Scientist: The target is the tetracycline repressor TetR C-terminal domain-containing protein from Streptomyces.

Its sequence: MAVVGNGHLGVARMVGTQFRTVTLEDAPWQERIRLLATDFRTLVHRHPKLMAYSFSHQADFIQPEDPFWVALTAILDAAEVPHSELPLITALVGAVITGVLTAELNGALHRWLSLKPPTAGEDGLTSPGLDENRVFRLTLDTIIMGLESRLAADGDGQGAGH

The starting minibinder: MIKKIKKLIKYPQNMADSISKKADNIIDKLEERKEKGEEDEEAEEDKEELKKILQVFFRVVVRLFFLAAALSEILKKIKAAQ

This is the structural model for those sequences.
């Protein structure tokens, strides 16, 4: 009990270091993005009113020191995103993830899924596979595929610029 | 040792829940005042308090939540090694 006060600051710094280590360990950057986004989504849904308010009112959580931002930046750096593009691509990925989560929290995503045309799944299957979990997974798939395509093109050009 | 790790996982979650509940109460007050068209000095004080609570939540509590996730992964690896 005697050193509890100093232990709190040490734990916060240890969290940042250990989280980065865990997310970099034994996994390609694609899987690390999925893990980070899924963990963040769990946090968001555990605290829906606070997070919905934050997303709507100039999210102060988007700061260079925030653990989500730090982890996302580290993953993209490990994916070999050029340092000149790292802030832009981190902002893009973060905005897309938080935008989808905002739509989950305020019910908009559910409404959009209810409005889908009956071009598929009309035979009494009320689209049981069309849910917010699948949308979130597809969001990550789309981000990852786009980054893979962009990095492949940049890698060809960057190899000559050394 | 496993019991101590489980406590370290639950502590950040309980802290986050407590802080979130406090924030939710302030948000409810602000929404009631907005519906009444009231913007007074108490509303501005509540907005400032909420801003501080949100900063604590994102800078400290989110870090602790990710610590709990990392500890949970470590626990899985320890169990798999036995």
């Amino acid at each position: 009990m005697a050193v509890v006060g100093n232990g709190h600051l040490g734990v916060a710094r240890m969290v940042g270091t250990q989280f980065r280590t865990v997310t970099l360990e034994d996994a390609p950057w694609q899987e690390r993005i999925r893990l980070l986004a899924t963990d963040f989504r769990t946090l968001v849904h555990r605290h829906p009113k606070l997070m919905a308010y934050s997303f709507s009112h100039q999210a102060d959580f988007i700061q260079p020191e925030d653990p989500f931002w730090v982890a996302l930046t580290a993953i993209l750096d490990a994916a070999e995103v050029p340092h000149s593009e790292l802030p832009l691509i981190t902002a893009l990925v973060g905005a897309v993830i938080t935008g989808v989560l905002t739509a989950e929290l305020n019910g908009a995503l559910h409404r959009w899924l209810s409005l889908k045309p009956p071009t598929a799944g009309e035979d009494g299957l009320t689209s049981p596979g069309l849910d917010e979990n699948r949308v979130f997974r597809l969001t990550l798939d789309t981000i990852i595929m786009g980054l893979e395509s962009r990095l492949a093109a940049d890698g060809d050009g960057q190899g000559a610029g050394h | 040792m496993i019991k101590k790790i489980k406590k370290l996982i639950k502590y950040p979650q309980n802290m986050a829940d407590s802080i979130s509940k406090k924030a939710d109460n302030i948000i409810d007050k602000l929404e009631e005042r907005k519906e009444k068209g009231e913007e007074d000095e108490e509303a501005e004080e509540d907005k400032e308090e909420l801003k501080k609570i949100l900063q604590v939540f994102f800078r400290v509590v989110v870090r602790l939540f990710f610590l709990a996730a990392a500890l949970s992964e470590i626990l899985k690896k320890i169990k798999a090694a036995q």

All structures and outcomes here are model predictions, not experimental results.

With the starting binder as the template, is the A69R candidate likely to gain or lose affinity?

Colleague: Likely neither; predicted affinity holds, and the template stays. Ala69, on the binder's second helix, only grazes target Asp39. Arginine forms a salt bridge with it, but that alone brings no clear benefit.

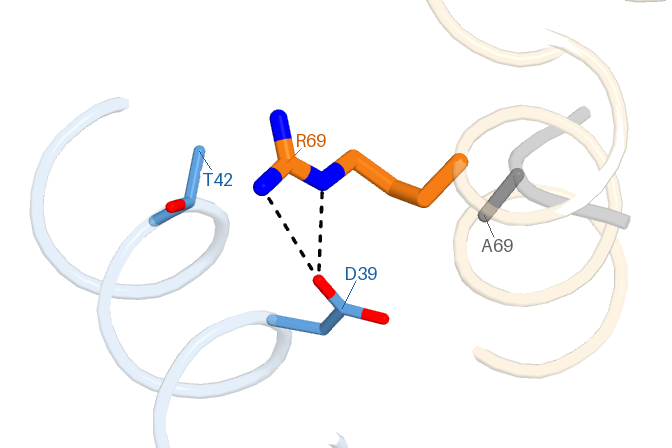
A69R beside target Asp39 and Thr42, with the old side chain gray, the new one orange and target residues blue. Only one of the repeated predictions is pictured each time, with dashes for its possible hydrogen bonds; the text follows the consensus of the predictions, so the two can differ.

Scientist: For binding, is A16M, Q55H, F58L and F65W together an upgrade or a downgrade?

Colleague: A predicted downgrade. Binder Phe58 rests against target Leu50, Met51, Ser54 and Phe61, whereas leucine makes only glancing contacts. Binder position 65 trades target Thr42 and Leu43 for Leu36, and the pose shifts. The binder's Met16 and His55 touch little or nothing, so the phenylalanine replacements are the likelier causes, though neither is isolated.

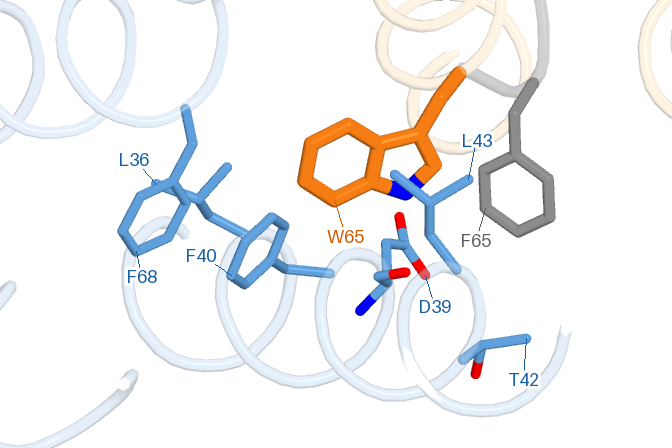
F65W among target Leu36, Thr42 and Leu43.

Scientist: Is the interaction likely to be reinforced by F66Y?

Colleague: No, it is predicted to be undermined. Binder Phe66 sits among target Phe19, Leu36, Asp39, Pro67 and Phe68. Tyrosine keeps no steady contact, and the binder shifts. This mostly nonpolar pocket probably accommodates the added hydroxyl poorly.

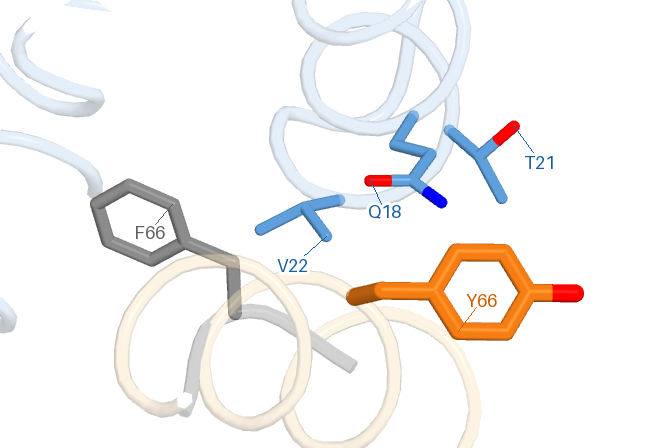
F66Y near target Gln18, Thr21 and Val22, with the old binder overlaid on the new pose.

Scientist: Is R63W likely to gain or lose affinity?

Colleague: It is expected to lose affinity. Binder Arg63 lies against target Val15 and Pro67 and hydrogen-bonds to the Glu65 backbone. Tryptophan keeps none of this, and the binder adopts a different pose. A rigid ring may be a poor substitute for a flexible hydrogen-bond donor here.

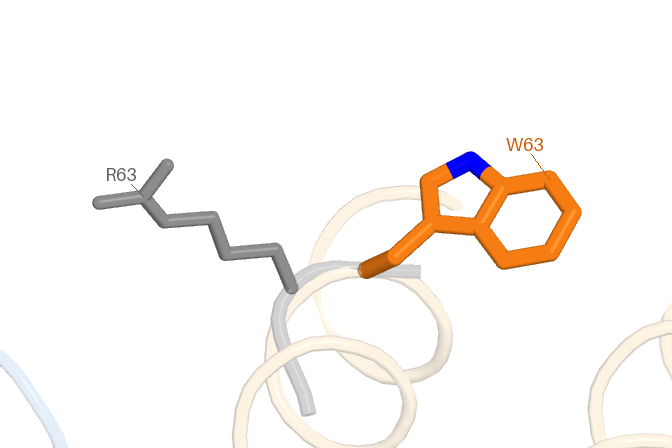
R63W, with the old binder overlaid on the new pose and no target residue near enough to draw.

Scientist: Is E73R an upgrade or a downgrade for binding?

Colleague: A predicted upgrade, and it becomes the template. Glu73, late in the binder's second helix, has no steady partner. Arginine reaches target Leu35 and forms a salt bridge with Asp39, so its length and positive charge plausibly both help. Elsewhere, binder Phe57 gains target Leu43, while binder Leu67 loses target Val15.

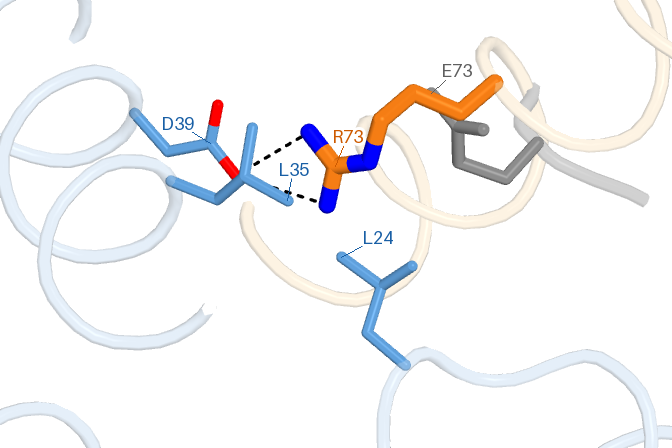
E73R with target Leu24, Leu35 and Asp39.

Scientist: Is D24N likely to reinforce the interaction?

Colleague: No, the predictions leave it about as is, so the template keeps Asp24. At this first-helix position, both side chains touch target Lys49 and hydrogen-bond to the Leu50 backbone, suggesting that the charge is dispensable.

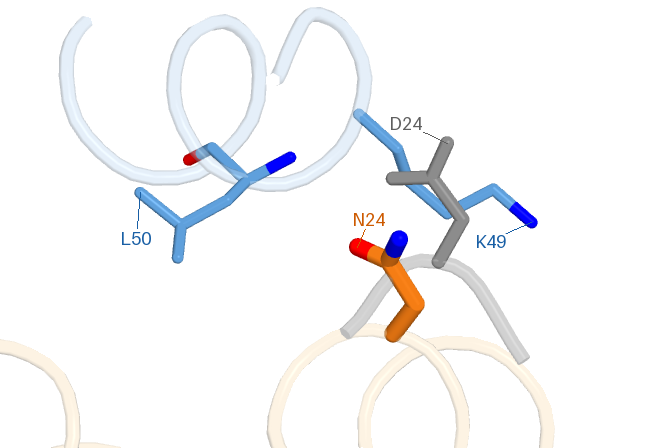
D24N beside target Lys49 and Leu50.

Scientist: Is a candidate with D46W, Q55R, A69R and S72G likely to gain or lose affinity?

Colleague: It is predicted to gain, and all four mutations join the template. Of the new binder residues, only Arg69 steadily contacts the target, pairing with Asp39. Binder Phe65 also gains target Asp39, and binder Leu67 gains target Phe19. Yet A69R alone makes little difference in the starting binder, so no single mutation can take the credit.

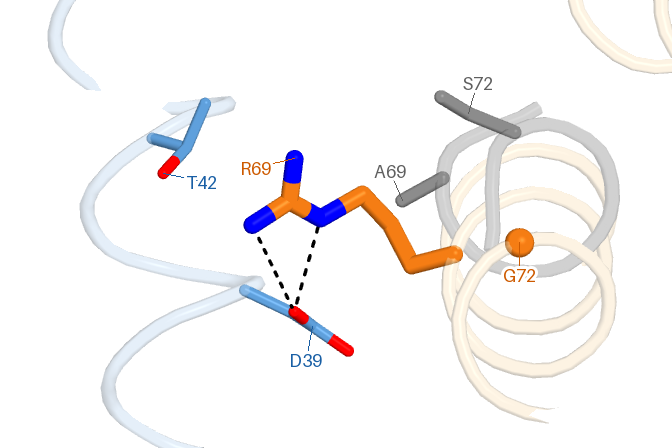
A69R and S72G near target Asp39 and Thr42.

Scientist: For binding, is F65M an upgrade or a downgrade?

Colleague: A computed downgrade. Binder Phe65 spans target Asp39, Thr42 and Leu43, while methionine retains only Leu43. The broad ring probably covers this face of the target helix better than a slender chain can.

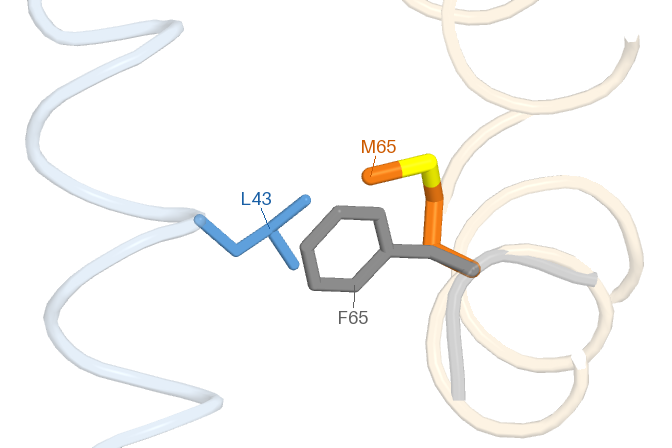
F65M beside target Leu43, with the old binder overlaid on the new pose.

Scientist: Are L8Q, M15L, A16R and V56A together likely to reinforce the interaction?

Colleague: No, they are expected to undermine it. Binder Ala16 only brushes target His47. Arginine hydrogen-bonds to that histidine but also approaches the target's positive Arg46. The pose shifts, and binder Phe58 leaves target Leu50 and Ser54. Repulsion may contribute, though the other mutations, which lack steady target contacts, could affect the binder's fold.

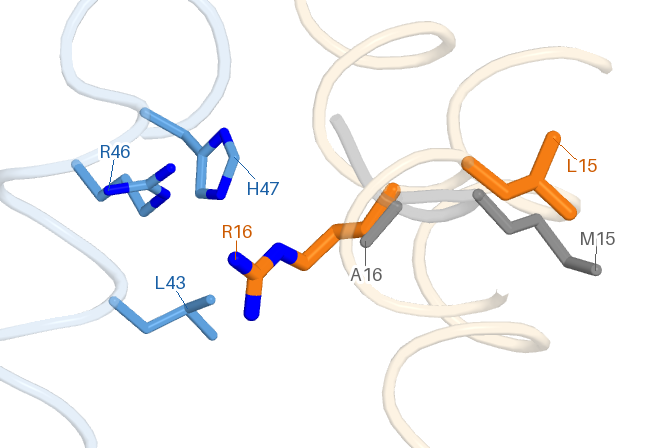
A16R and M15L near target Leu43, Arg46 and His47, with the old binder overlaid on the new pose.

Scientist: On the current template, is D24N likely to gain or lose affinity?

Colleague: Likely neither; modelled affinity holds again, and the template is unchanged. Asparagine preserves the contacts with target Lys49 and the Leu50 backbone. Binder Phe58 loses target Phe61 at no evident cost.

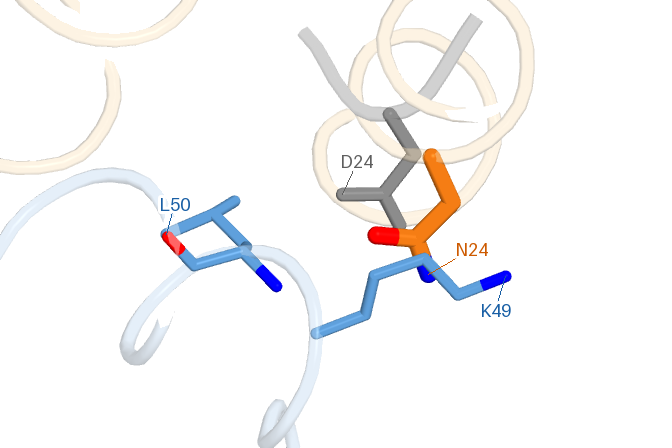
D24N with target Lys49 and Leu50.

Scientist: Is combining Q13E, K22I, V60L and V62W an upgrade or a downgrade?

Colleague: A large downgrade in predicted binding. Binder Val62 fits against target Leu43 and Pro67, and tryptophan adds Phe40, Asp66 and Phe68. Binder Glu13 makes fuller contact with target Arg46, while binder positions 22 and 60 have no steady partners. These added contacts don't explain the loss. Tryptophan might crowd the site, but its effect is not isolated.

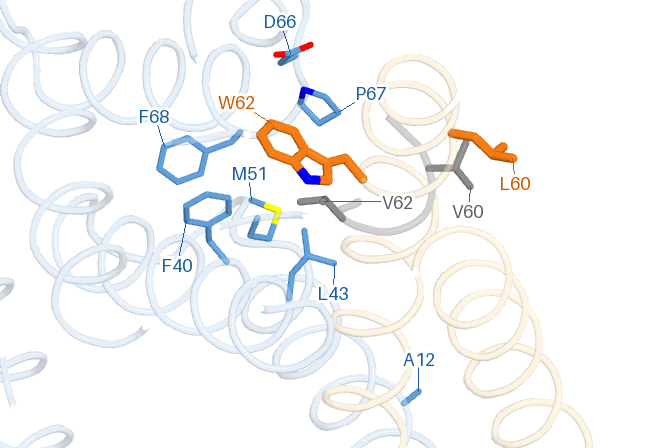
V62W and V60L with target Phe40, Leu43, Asp66, Pro67 and Phe68.

Scientist: Is the interaction likely to be reinforced by R73E?

Colleague: No, it is predicted to weaken. Restoring glutamate removes the binder's contact with target Leu35 and this position's salt bridge to target Asp39. Binder Arg73 therefore seems to matter even when Arg69 pairs with the same aspartate.

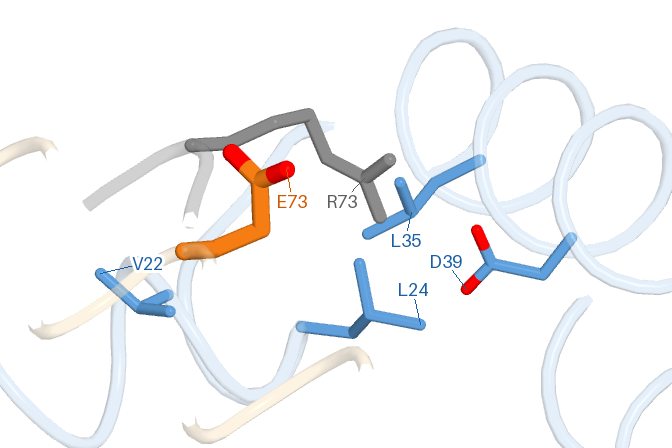
R73E near target Leu35 and Asp39.

Scientist: With F66K, L67F, R69K and L71Y, is affinity likely to rise or fall?

Colleague: It is predicted to fall sharply. Binder Phe66 gives up its pocket around target Leu36, Phe40 and Phe68, and binder position 67 loses target Phe19. In the shifted pose, binder Lys69 pairs with target Glu25 instead of Asp39, while binder Tyr71 keeps target Phe19 and adds Val15. The cost of burying lysine's charge is a plausible cause, though the other mutations may contribute.

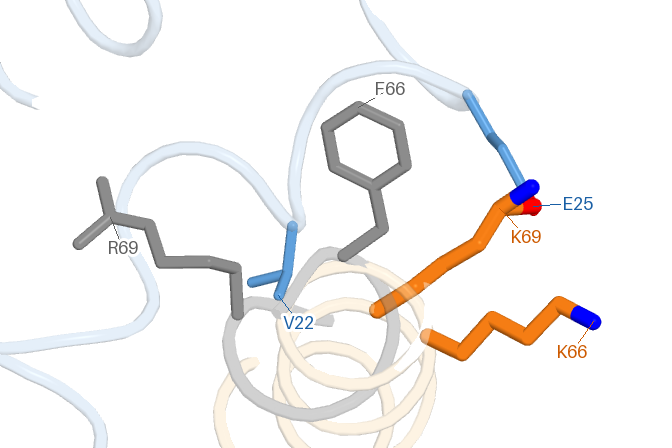
F66K and R69K near target Val22 and Glu25, with the old binder overlaid on the new pose.

Scientist: Is the candidate with I19L, A23I, F57M and F58L an upgrade or a downgrade?

Colleague: A large predicted downgrade. In the template, binder Ala23, Phe57 and Phe58 all meet target Leu50, and both rings reach Met51; binder Ile19 has no steady partner. The candidate cannot be placed reliably, so its contacts are unknown. Losing both rings while enlarging the alanine may disrupt this hydrophobic cluster.

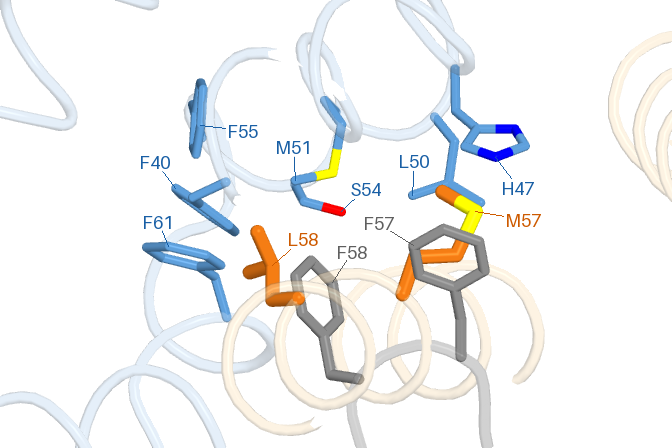
F58L and F57M near target His47, Leu50, Met51 and Phe61, with the candidate overlaid on the template's pose.

Scientist: Are D24I, K51N, R59I and L67F likely to reinforce the interaction?

Colleague: No, the modelled interaction is undermined. Binder Ile24 loses the hydrogen bond to the target's Leu50 backbone, Ile59 the salt bridge to target Glu65, and Phe67 the contact with target Phe19. Binder Asn51 gains target Phe61, and binder Arg55 pairs with target Asp66, apparently without compensating. The individual effects cannot be separated.

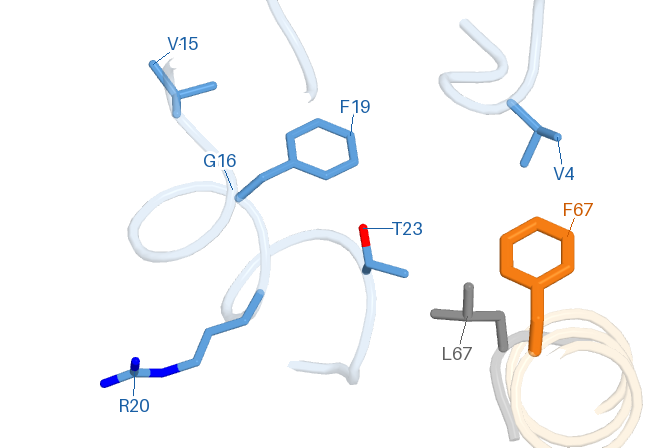
L67F near target Val15, Phe19 and Thr23.

Scientist: Is L54I likely to gain or lose affinity?

Colleague: Likely neither; computed affinity holds, and the template stays. Binder Leu54 touches target Leu50 and Tyr53, while isoleucine keeps only Tyr53. Binder Phe58 also loses target Leu50, and binder Ile74 loses target Val22. The remaining hydrophobic contacts may suffice.

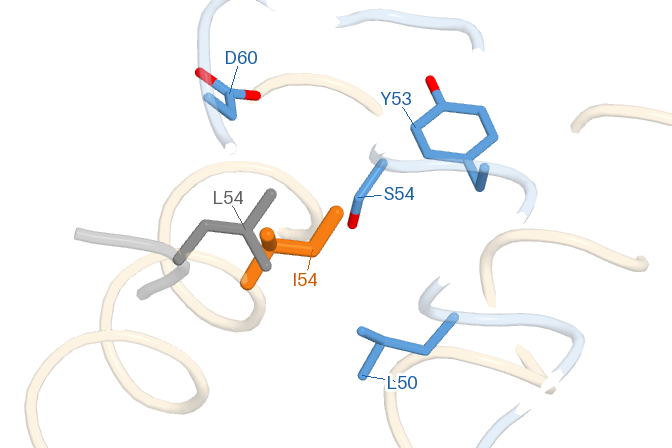
L54I beside target Leu50 and Tyr53.

Scientist: Which design is best overall?

Colleague: The one carrying D46W, Q55R, A69R, S72G and E73R. It is predicted to bind better than the starting binder, with a confidently modelled interface.

Its sequence: MIKKIKKLIKYPQNMADSISKKADNIIDKLEERKEKGEEDEEAEEWKEELKKILRVFFRVVVRLFFLARALGRILKKIKAAQ

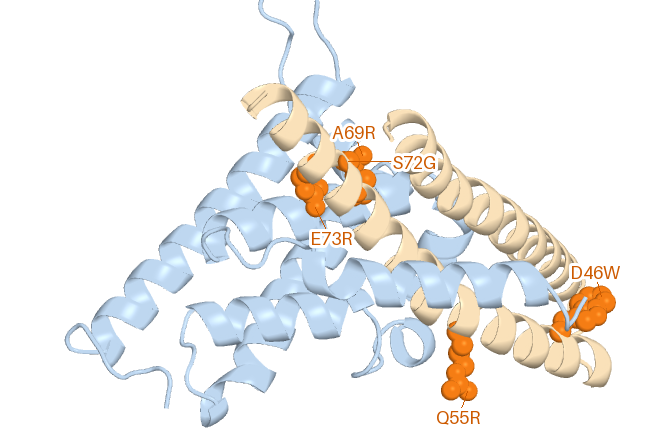
The final complex, with the target pale blue, the binder pale orange and side chains that differ from the start as orange spheres.

Scientist: What does this target want from a binder?

Colleague: The predictions favor a hydrophobic face on the binder's second helix, bordered by arginines. Single mutations support Phe66 in the pocket around target Leu36 and Phe68, Phe65 across target Thr42 and Leu43, Arg63 beside target Pro67, and Arg73 paired with target Asp39.

Grouped mutations suggest, less firmly, keeping binder Phe57 and Phe58 around target Leu50, a compact Val62, and Arg59 and Arg69 facing target Glu65 and Asp39, respectively. Binder position 24 accepts aspartate or asparagine for its hydrogen bond, and position 54 accepts leucine or isoleucine.

The predictions disfavor binder tyrosine at 66, methionine at 65, tryptophan at 63 and glutamate at 73. Lysine at 66, tryptophan at 62, leucine at 58 and arginine at 16 are also suspect, though each appears only alongside other mutations.